Client: The target is fungal small nuclear ribonucleoprotein E: MSVIMAIARAEVKSPLNPSNMSGSAKVTKIMVQPINLIFRFLQQRSKVQIWLYEQTDIRIEGRIIGFDEFMSLVLDEAAEVTIKDGKRRELGRILLKGDNISLLRGE

The starting binder is: PSLVERIVREIRRRIRETGSASDEVISRLLRLLRENEGDPHLVELILDVIEEALEAMDGIWILIIFRNQ

This is the structural model for those sequences.
Amino acid sequence: MSVIMAIARAEVKSPLNPSNMSGSAKVTKIMVQPINLIFRFLQQRSKVQIWLYEQTDIRIEGRIIGFDEFMSLVLDEAAEVTIKDGKRRELGRILLKGDNISLLRGE
Amino acid sequence: PSLVERIVREIRRRIRETGSASDEVISRLLRLLRENEGDPHLVELILDVIEEALEAMDGIWILIIFRNQ
């Protein structure tokens, strides 16, 4: 098994902009290394949504509490979410093998 | 061109017109990629359109594509 493509995009809120007196921030989209973004999710305990390679009718939601160099993930508070009707099945703490992950989205 | 190629090119056209893409569009493209992994031309086209669609979406994402050998 080999990886054909692994790419990641993050959003960065710009700091104070001299032209912006209202205080609103701008979001800048940047390409980042996938492993660095996973580490960011782990540090922030952010909820993520995982799209699976083999099972396209469900998605997994959870918080990353561990990962390895093969992009396998340990998720806590994990749930299986059926796309068609949104039904959830709580899974607790699970391991997802990296080769079954197609897309990871942040909240 | 094949039916799949026409579908994928139409998806790309709509992404470029609207400047956006939905989760359903990404899911459909990923299914087409898996179903057509034996056609290098389609694989290249579909991967290009997936990247274009994801760039049109808001948010933070990681795309990983594996292939069995």
């Amino acid at each position: 098994m080999s990886v054909i493509m692994a790419i990641a995009r993050a959003e960065v809120k710009s700091p104070l902009n001299p032209s912006n007196m209202s205080g609103s921030a701008k979001v800048t989209k940047i390409m980042v290394q996938p492993i660095n973004l996973i580490f960011r999710f782990l540090q922030q305990r952010s909820k993520v949504q995982i799209w699976l390679y083999e099972q396209t009718d469900i998605r997994i939601e959870g918080r990353i509490i561990g990962f390895d160099e093969f992009m396998s993930l340990v998720l806590d508070e994990a749930a299986e979410v059926t796309i068609k009707d949104g039904k959830r099945r709580e899974l607790g703490r699970i391991l997802l093998k990296g080769d079954n992950i197609s897309l990871l989205r942040g909240e | 061109p094949s039916l799949v190629e026409r579908i994928v090119r139409e998806i790309r056209r709509r992404i470029r017109e609207t400047g956006s893409a939905s989760d359903e569009v990404i899911s459909r493209l990923l299914r087409l990629l898996r179903e057509n992994e034996g056609d290098p031309h389609l694989v290249e086209l579909i991967l290009d359109v997936i990247e274009e669609a994801l760039e049109a979406m808001d948010g933070i994402w990681i795309l990983i594509i594996f292939r069995n050998q």

Consultant: All the structures and outcomes here are computed predictions, not measurements, and real binding may differ.

Client: What do the binder substitutions I26A, E51W, I62V and L63I do?

Consultant: This design scores below the starting binder, which stays the parent, meaning the best design so far. In the binder's strand, the shorter Val62 loses target Ile38 and Leu104, while Ile63 loses Met5 and Leu103. In its helices, Ala26 still meets target Trp51 and Trp51 of the binder adds target Met31. Thinner packing along the strand may outweigh that gain.

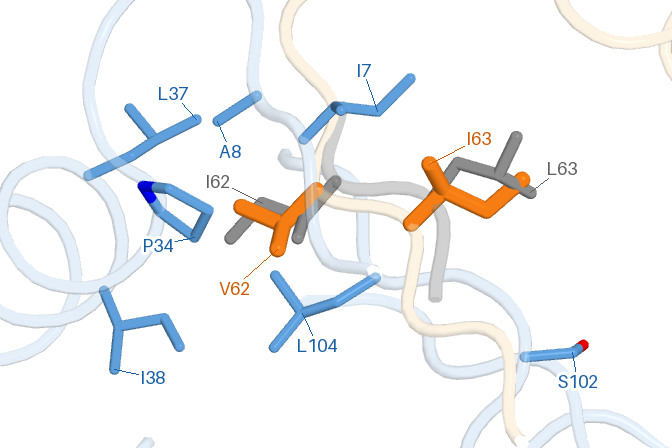
I62V and L63I near target Ile7, Ile38 and Leu104, with old side chains gray, new ones orange and target residues blue. In every panel, a dashed line is a polar contact in that particular model; the text follows the consensus of the predictions, so the two can differ.

Client: What about E55Y, I60W, L63Q and I65Y?

Consultant: It is a far poorer predicted binder, with no reliable placement on the target. In the parent, Glu55 pairs with target Arg9, and the other replaced residues make hydrophobic contacts. Tryptophan may crowd the site by target Leu37 and Phe41, and polar glutamine may suit Ile7 and Leu103 badly, but neither is isolated.

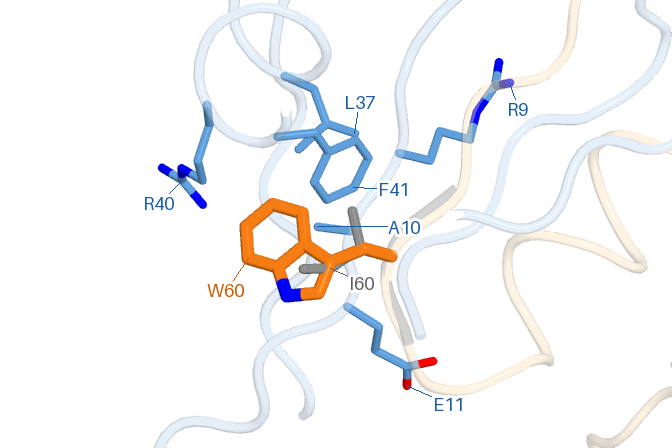
I60W beside target Ala10, Leu37 and Phe41.

Client: And I26M, I60L, I64W and R67T?

Consultant: Together they are predicted to diminish binding sharply. Binder Met26 keeps target Trp51, and Trp64 adds Ala6, Ile38 and Ile101. However, Leu60 loses target Glu11, and Thr67 in the tail gives up Ile4 and a backbone hydrogen bond with Ser2. Tryptophan's wider reach evidently does not rescue the set.

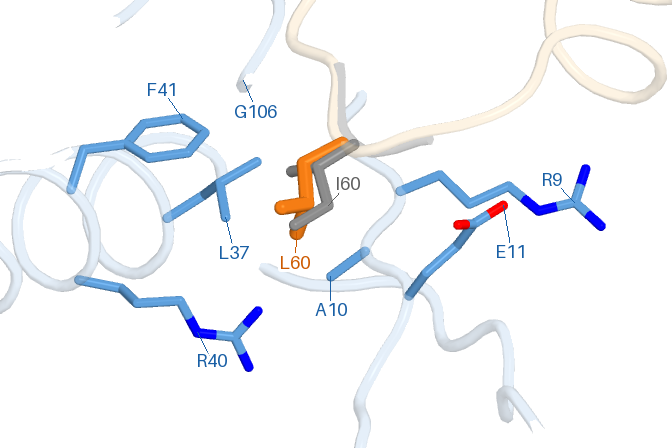
I60L among target Ala10, Glu11, Leu37 and Phe41.

Client: How does M57V with G59S fare?

Consultant: It scores below the parent. Both sit in the loop before the binder's strand, whose backbone hydrogen-bonds to target Arg9, Glu11 and Lys29. The new residues only graze the target. Branched valine, or the loss of flexible glycine, may disfavor that loop shape.

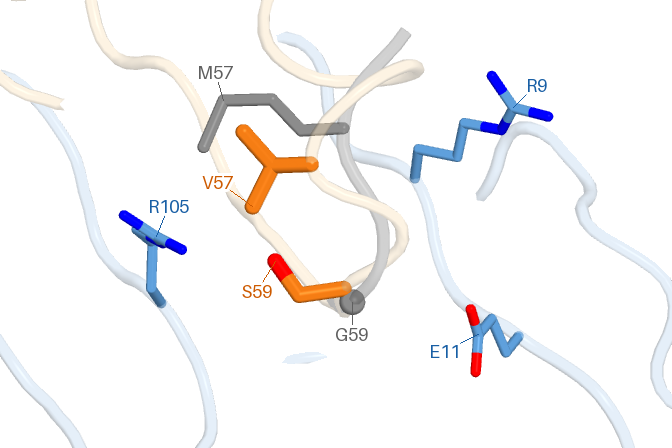
G59S and M57V near target Arg9, Glu11 and Arg105.

Client: What happens with I60V and R67Q?

Consultant: The pair is predicted to boost binding, and this design becomes the parent. Binder Val60 loses target Leu37 but keeps Ala10, Glu11, Phe41 and the backbone bond to Gly106. Gln67 makes the same contacts as arginine did. Valine suits a strand, but the contacts do not explain the gain.

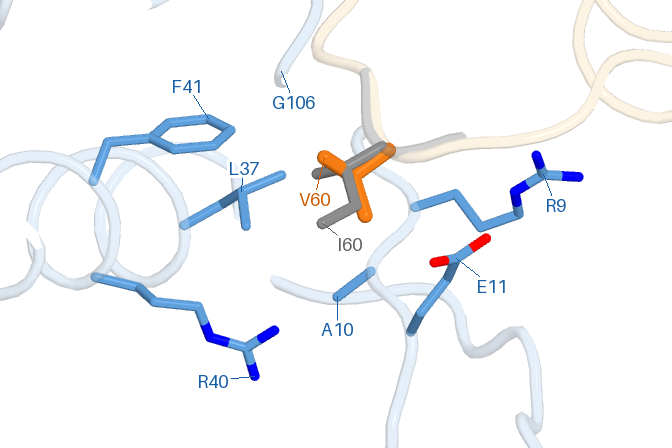
I60V beside target Ala10, Leu37, Phe41 and Gly106.

Client: What about M57W and F66L?

Consultant: That design is predicted to bind worse. Binder Trp57 keeps its backbone bonds and adds target Trp51, Leu103 and Arg105, while Leu66 trades Gly98 for Tyr53. Elsewhere, binder Asp23 loses its salt bridge to target Arg59. That loss may contribute, though the cause is unclear.

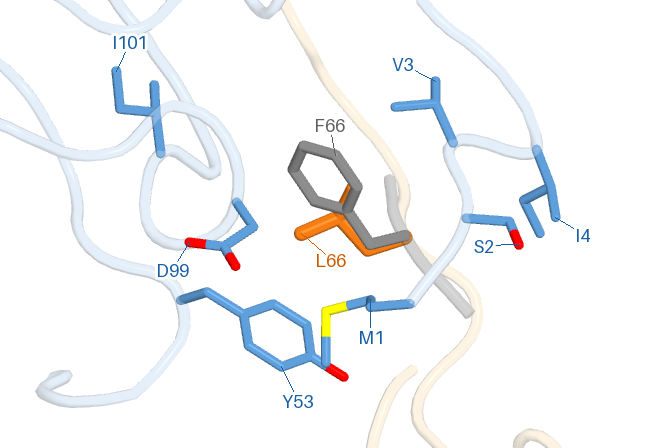
F66L near target Met1, Val3, Tyr53 and Asp99.

Client: And S27D with G59Y?

Consultant: It scores far below the parent. On the binder's second helix, Asp27 turns a hydrogen bond with target Arg59 into a salt bridge and meets Trp51. Tyr59 rests against target Arg105 but loses glycine's backbone bonds to Arg9 and Glu11, and the third helix loses contacts with Met5 and Ile7. As with G59S, the loop may miss its glycine.

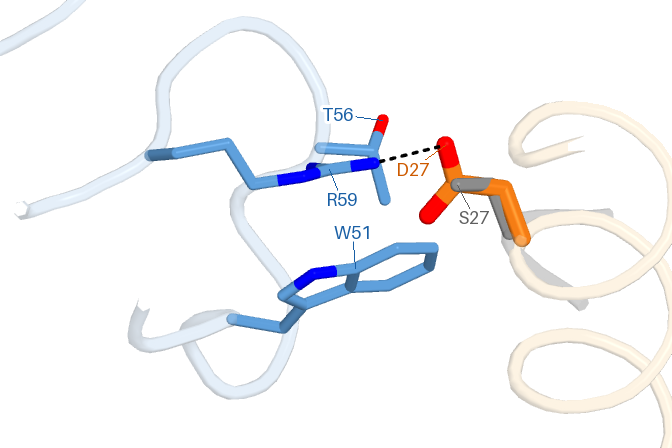
S27D beside target Trp51, Thr56 and Arg59.

Client: What do I26V, E51Y, I65P and Q67R do?

Consultant: They give a better predicted binder, and all are carried forward. Binder Val26 and Tyr51 keep their contacts with target Trp51 and Ile7, respectively. The main change is in the tail. Pro65, which has no backbone NH, gives up pairing with target Ile4 and Met5, and the backbone of binder residues 64 to 67 now bonds to target Tyr53. Arg67 forms a salt bridge with target Glu54 and a hydrogen bond to the Asp99 backbone. Proline plausibly redirects the tail toward these partners, offsetting bonds lost by binder Asp58 and Gly59.

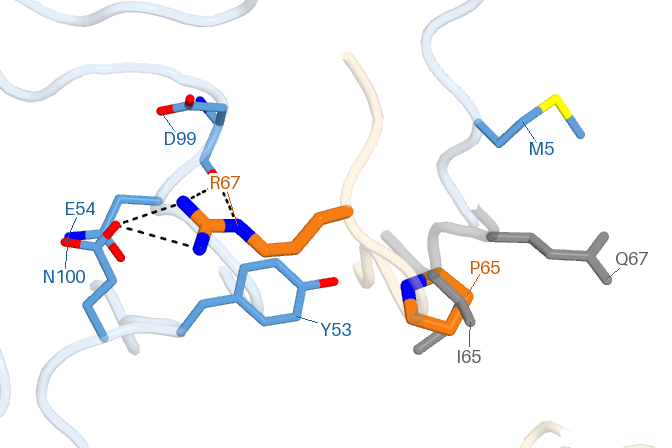
Q67R and I65P near target Met5, Tyr53, Glu54 and Asp99, with the old binder laid onto the new pose.

Client: How about V60N and I62E?

Consultant: This design is predicted to bind far worse, and its position on the target is uncertain. The parent's Val60 lies against target Ala10 and Phe41, and Ile62 against Pro34, Leu37, Ile38 and Met71. Burying an amide and a charge on such a nonpolar surface probably costs too much hydration.

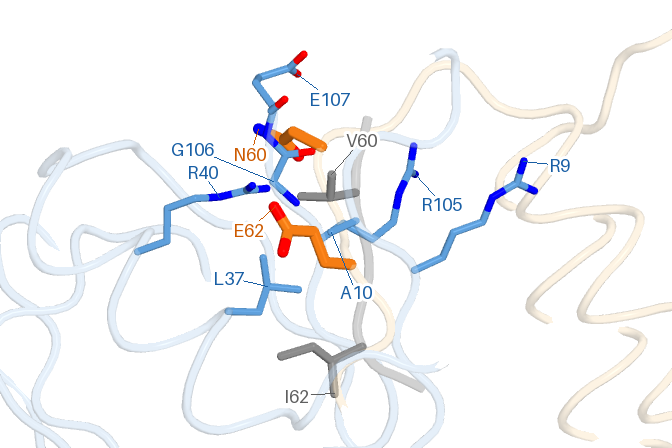
I62E and V60N near target Ala10, Leu37 and Arg40, with the variant laid onto the parent's pose.

Client: And M57D with R67Y?

Consultant: It scores far below the parent, without a dependable bound arrangement. Binder Met57 only brushes target Arg105, whereas Arg67 engages Tyr53, Glu54 and Asp99. Tyrosine cannot replace that salt bridge, which is a plausible cause, although a new charge in the loop could also matter.

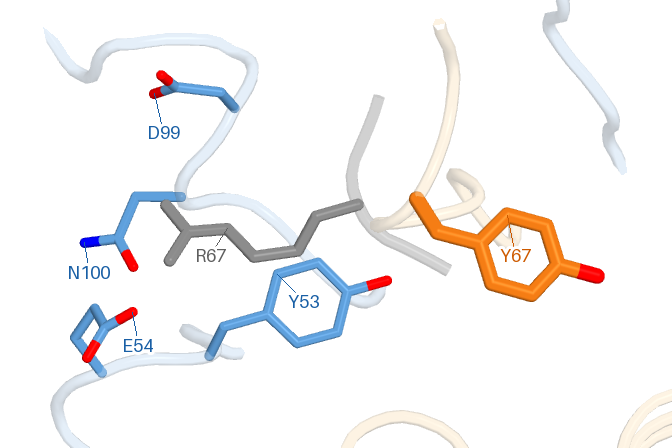
R67Y beside target Tyr53, Glu54 and Asp99.

Client: What happens with D23S and R34F?

Consultant: They are predicted to diminish binding greatly, leaving no trustworthy contacts to inspect. On the parent's second helix, Asp23 touches target Trp51 and pairs with Arg105, while Arg34 lies along Tyr53. Serine removes the charge pairing, and rigid phenylalanine may not fit as flexible arginine does.

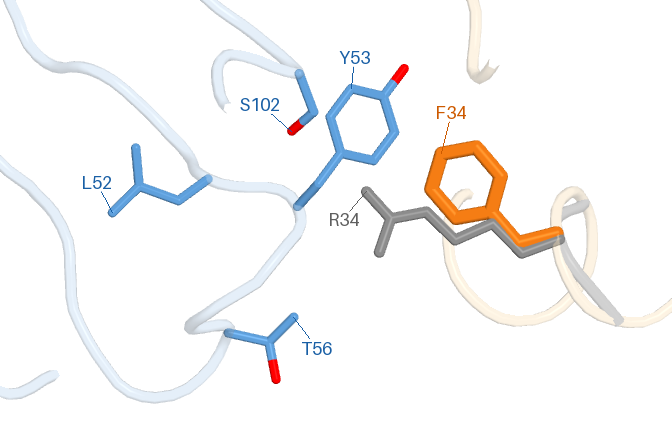
R34F near target Leu52 and Tyr53, with the variant laid onto the parent's pose.

Client: What about V26D and N68R?

Consultant: The result is a far poorer predicted binder with no clear docking position. The parent's Val26 sits against target Trp51, and Asn68 hydrogen-bonds to the Val3 backbone. Aspartate at 26 probably spoils a nonpolar contact, though the tail substitution may share the blame.

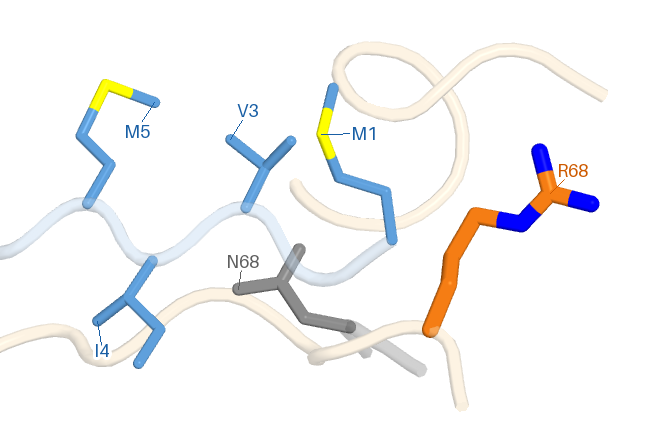
N68R beside target Val3, Ile4 and Met5.

Client: How do D23L, I62L, L63I and I64S fare?

Consultant: The design scores far below the parent, and the binder shifts. Its Leu62 leaves target Pro34, Leu37 and Ile38 for Ala8. Ser64 keeps only a backbone bond, while Ile63 takes over the site at target Met71 and Ile101. Leu23 loses the salt bridge to target Arg105. Side-chain shape, as well as hydrophobicity, seems to set the strand's alignment.

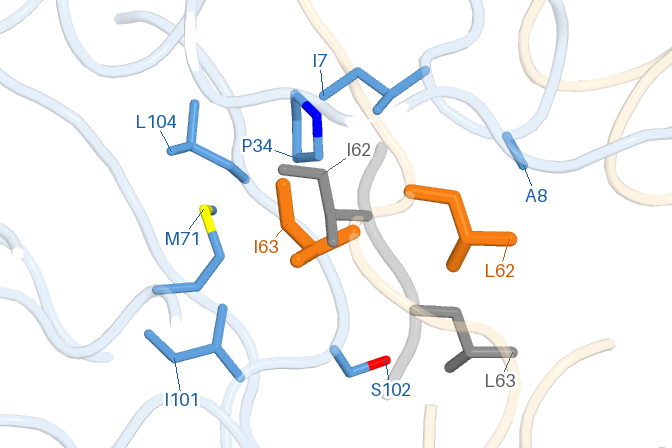
I62L and L63I among target Ala8, Pro34, Met71 and Ile101.

Client: And I62T with R67Q?

Consultant: This one is predicted to bind far worse, and no convincing complex emerges. Threonine is branched like isoleucine but brings a hydroxyl toward target Leu37 and Ile38. Glutamine at 67 appears in an earlier improvement, but in this parent it removes a salt bridge to target Glu54, so both substitutions may hurt.

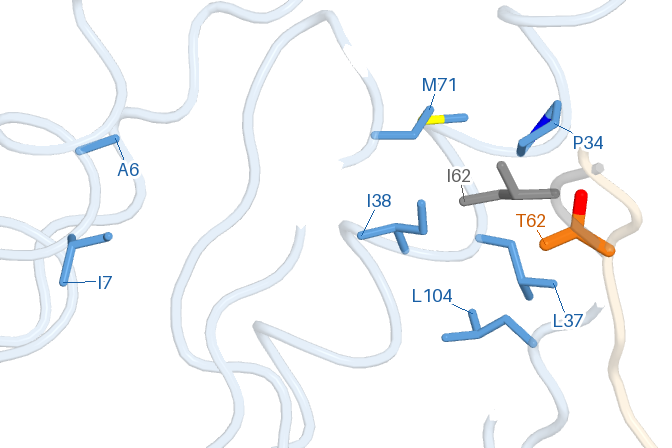
I62T near target Pro34, Leu37, Ile38 and Met71.

Client: What do I62E and L63V do?

Consultant: They make a much poorer predicted binder that cannot be placed reliably. Glutamate again puts a charge at the binder's hydrophobic position 62, and valine may not reach target Leu103 as leucine does. Every replacement of Ile62 so far accompanies a drop, though always alongside other substitutions.

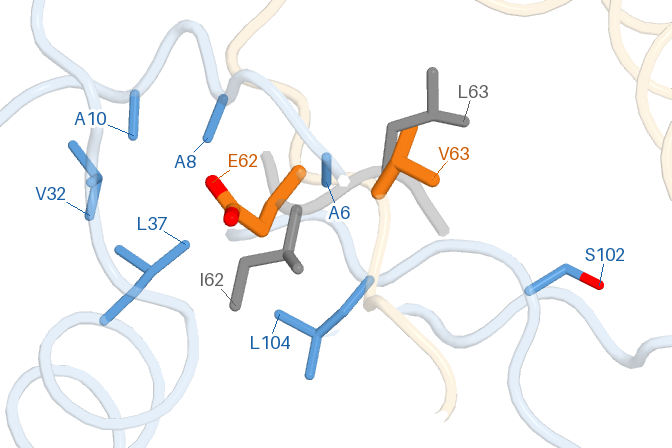
I62E and L63V near target Ala8, Leu37 and Leu104.

Client: How about R34E and V60I?

Consultant: The design scores far below the parent. Binder Glu34 hardly reaches target Tyr53, while Ile60 gains Leu37 and keeps Phe41 but loses packing against Ala10 and Gly106. The starting binder accommodates Ile60, so the charge reversal at 34 is a reasonable suspect, but the effects are not separated.

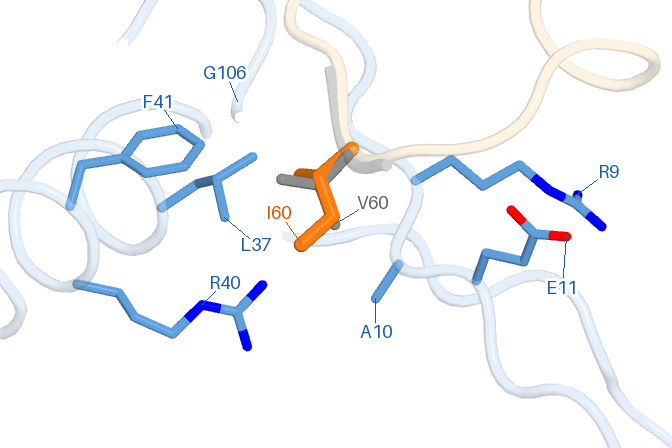
V60I beside target Ala10, Leu37, Phe41 and Gly106.

Client: And S27D with I64F?

Consultant: This design is predicted to bind better and becomes the parent. Binder Phe64 keeps target Met71, Ile101, Ser102 and its backbone bonds, and adds Ala6, suggesting that the ring fills the site more fully. Asp27 again meets target Trp51 and forms a salt bridge with Arg59. Either could help, and Asp27's presence here points toward G59Y as the earlier problem.

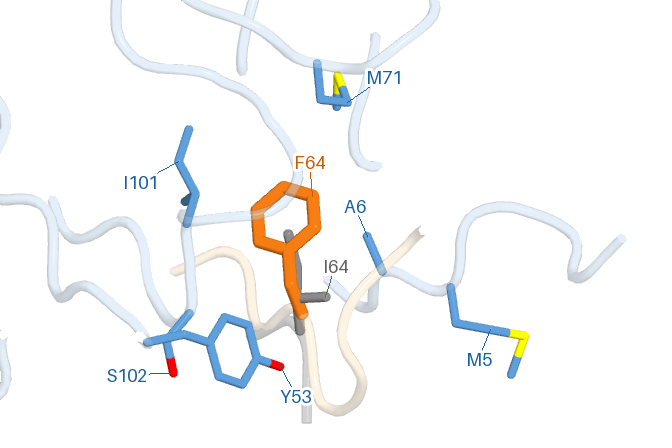
I64F among target Ala6, Met71, Ile101 and Ser102.

Client: What about D27S, E55A, L63I and R67L?

Consultant: They are predicted to diminish binding greatly, and the binder moves. Salt bridges disappear from binder position 27 to target Arg59, from 55 to Arg9 and Lys29, and from 67 to Glu54. Ile63 bonds to the backbone of target Met5 instead of Ile7. Lost charge pairing and a slipped strand probably both contribute.

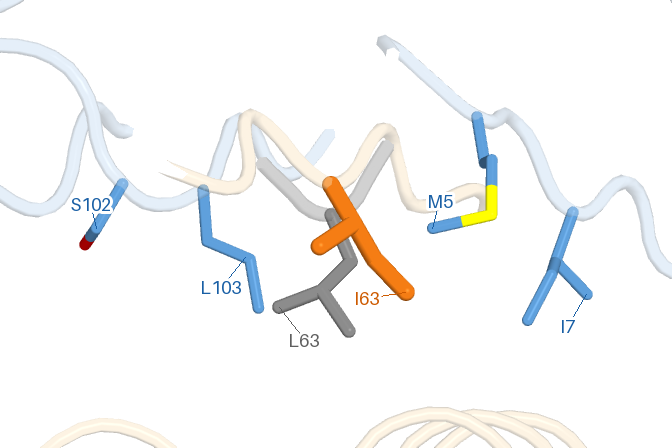
L63I near target Met5, Ile7 and Leu103.

Client: Which design is best overall?

Consultant: The one carrying I26V, S27D, E51Y, I60V, I64F and I65P, with Arg67 restored. It scores far above the start, and its interface is predicted with confidence: PSLVERIVREIRRRIRETGSASDEVVDRLLRLLRENEGDPHLVELILDVIYEALEAMDGVWILFPFRNQ

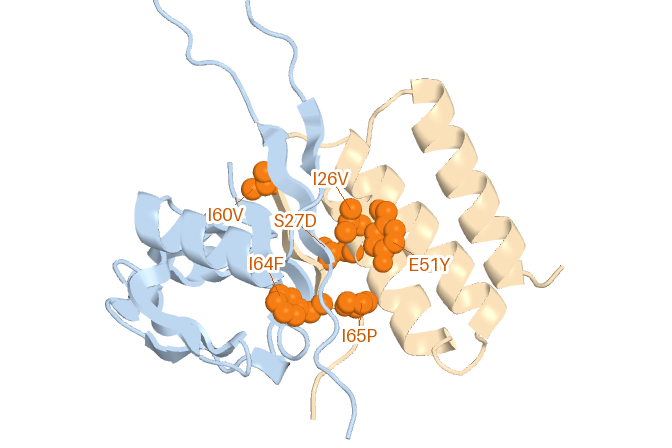
The final complex, with the target pale blue, the binder pale orange and side chains that differ from the start as orange spheres.

Client: So what does this target want from a binder?

Consultant: The predictions favor a hydrophobic strand at binder positions 60 to 64, whose backbone pairs with target Ile7 and Arg9 on one side and Ser102, Leu104 and Gly106 on the other. They favor compact Val60 by target Phe41, aromatic Trp61 over Ile7 and Arg9, Ile62 against Pro34, Leu37 and Ile38, Leu63 on Leu103, and Phe64 by Met71 and Ile101.

Around the strand, they favor nonpolar binder residues 26 and 30 on target Trp51, Arg34 along Tyr53, and proline at 65. Acidic side chains at 23, 27 and 55 complement the target's arginines and Lys29, while binder Arg67 meets target Glu54.

They disfavor designs with polar residues in the strand or at 26, isoleucine at 63, a replaced Gly59, or those charged side chains removed. Because the substitutions come in groups, each single-position preference remains an inference.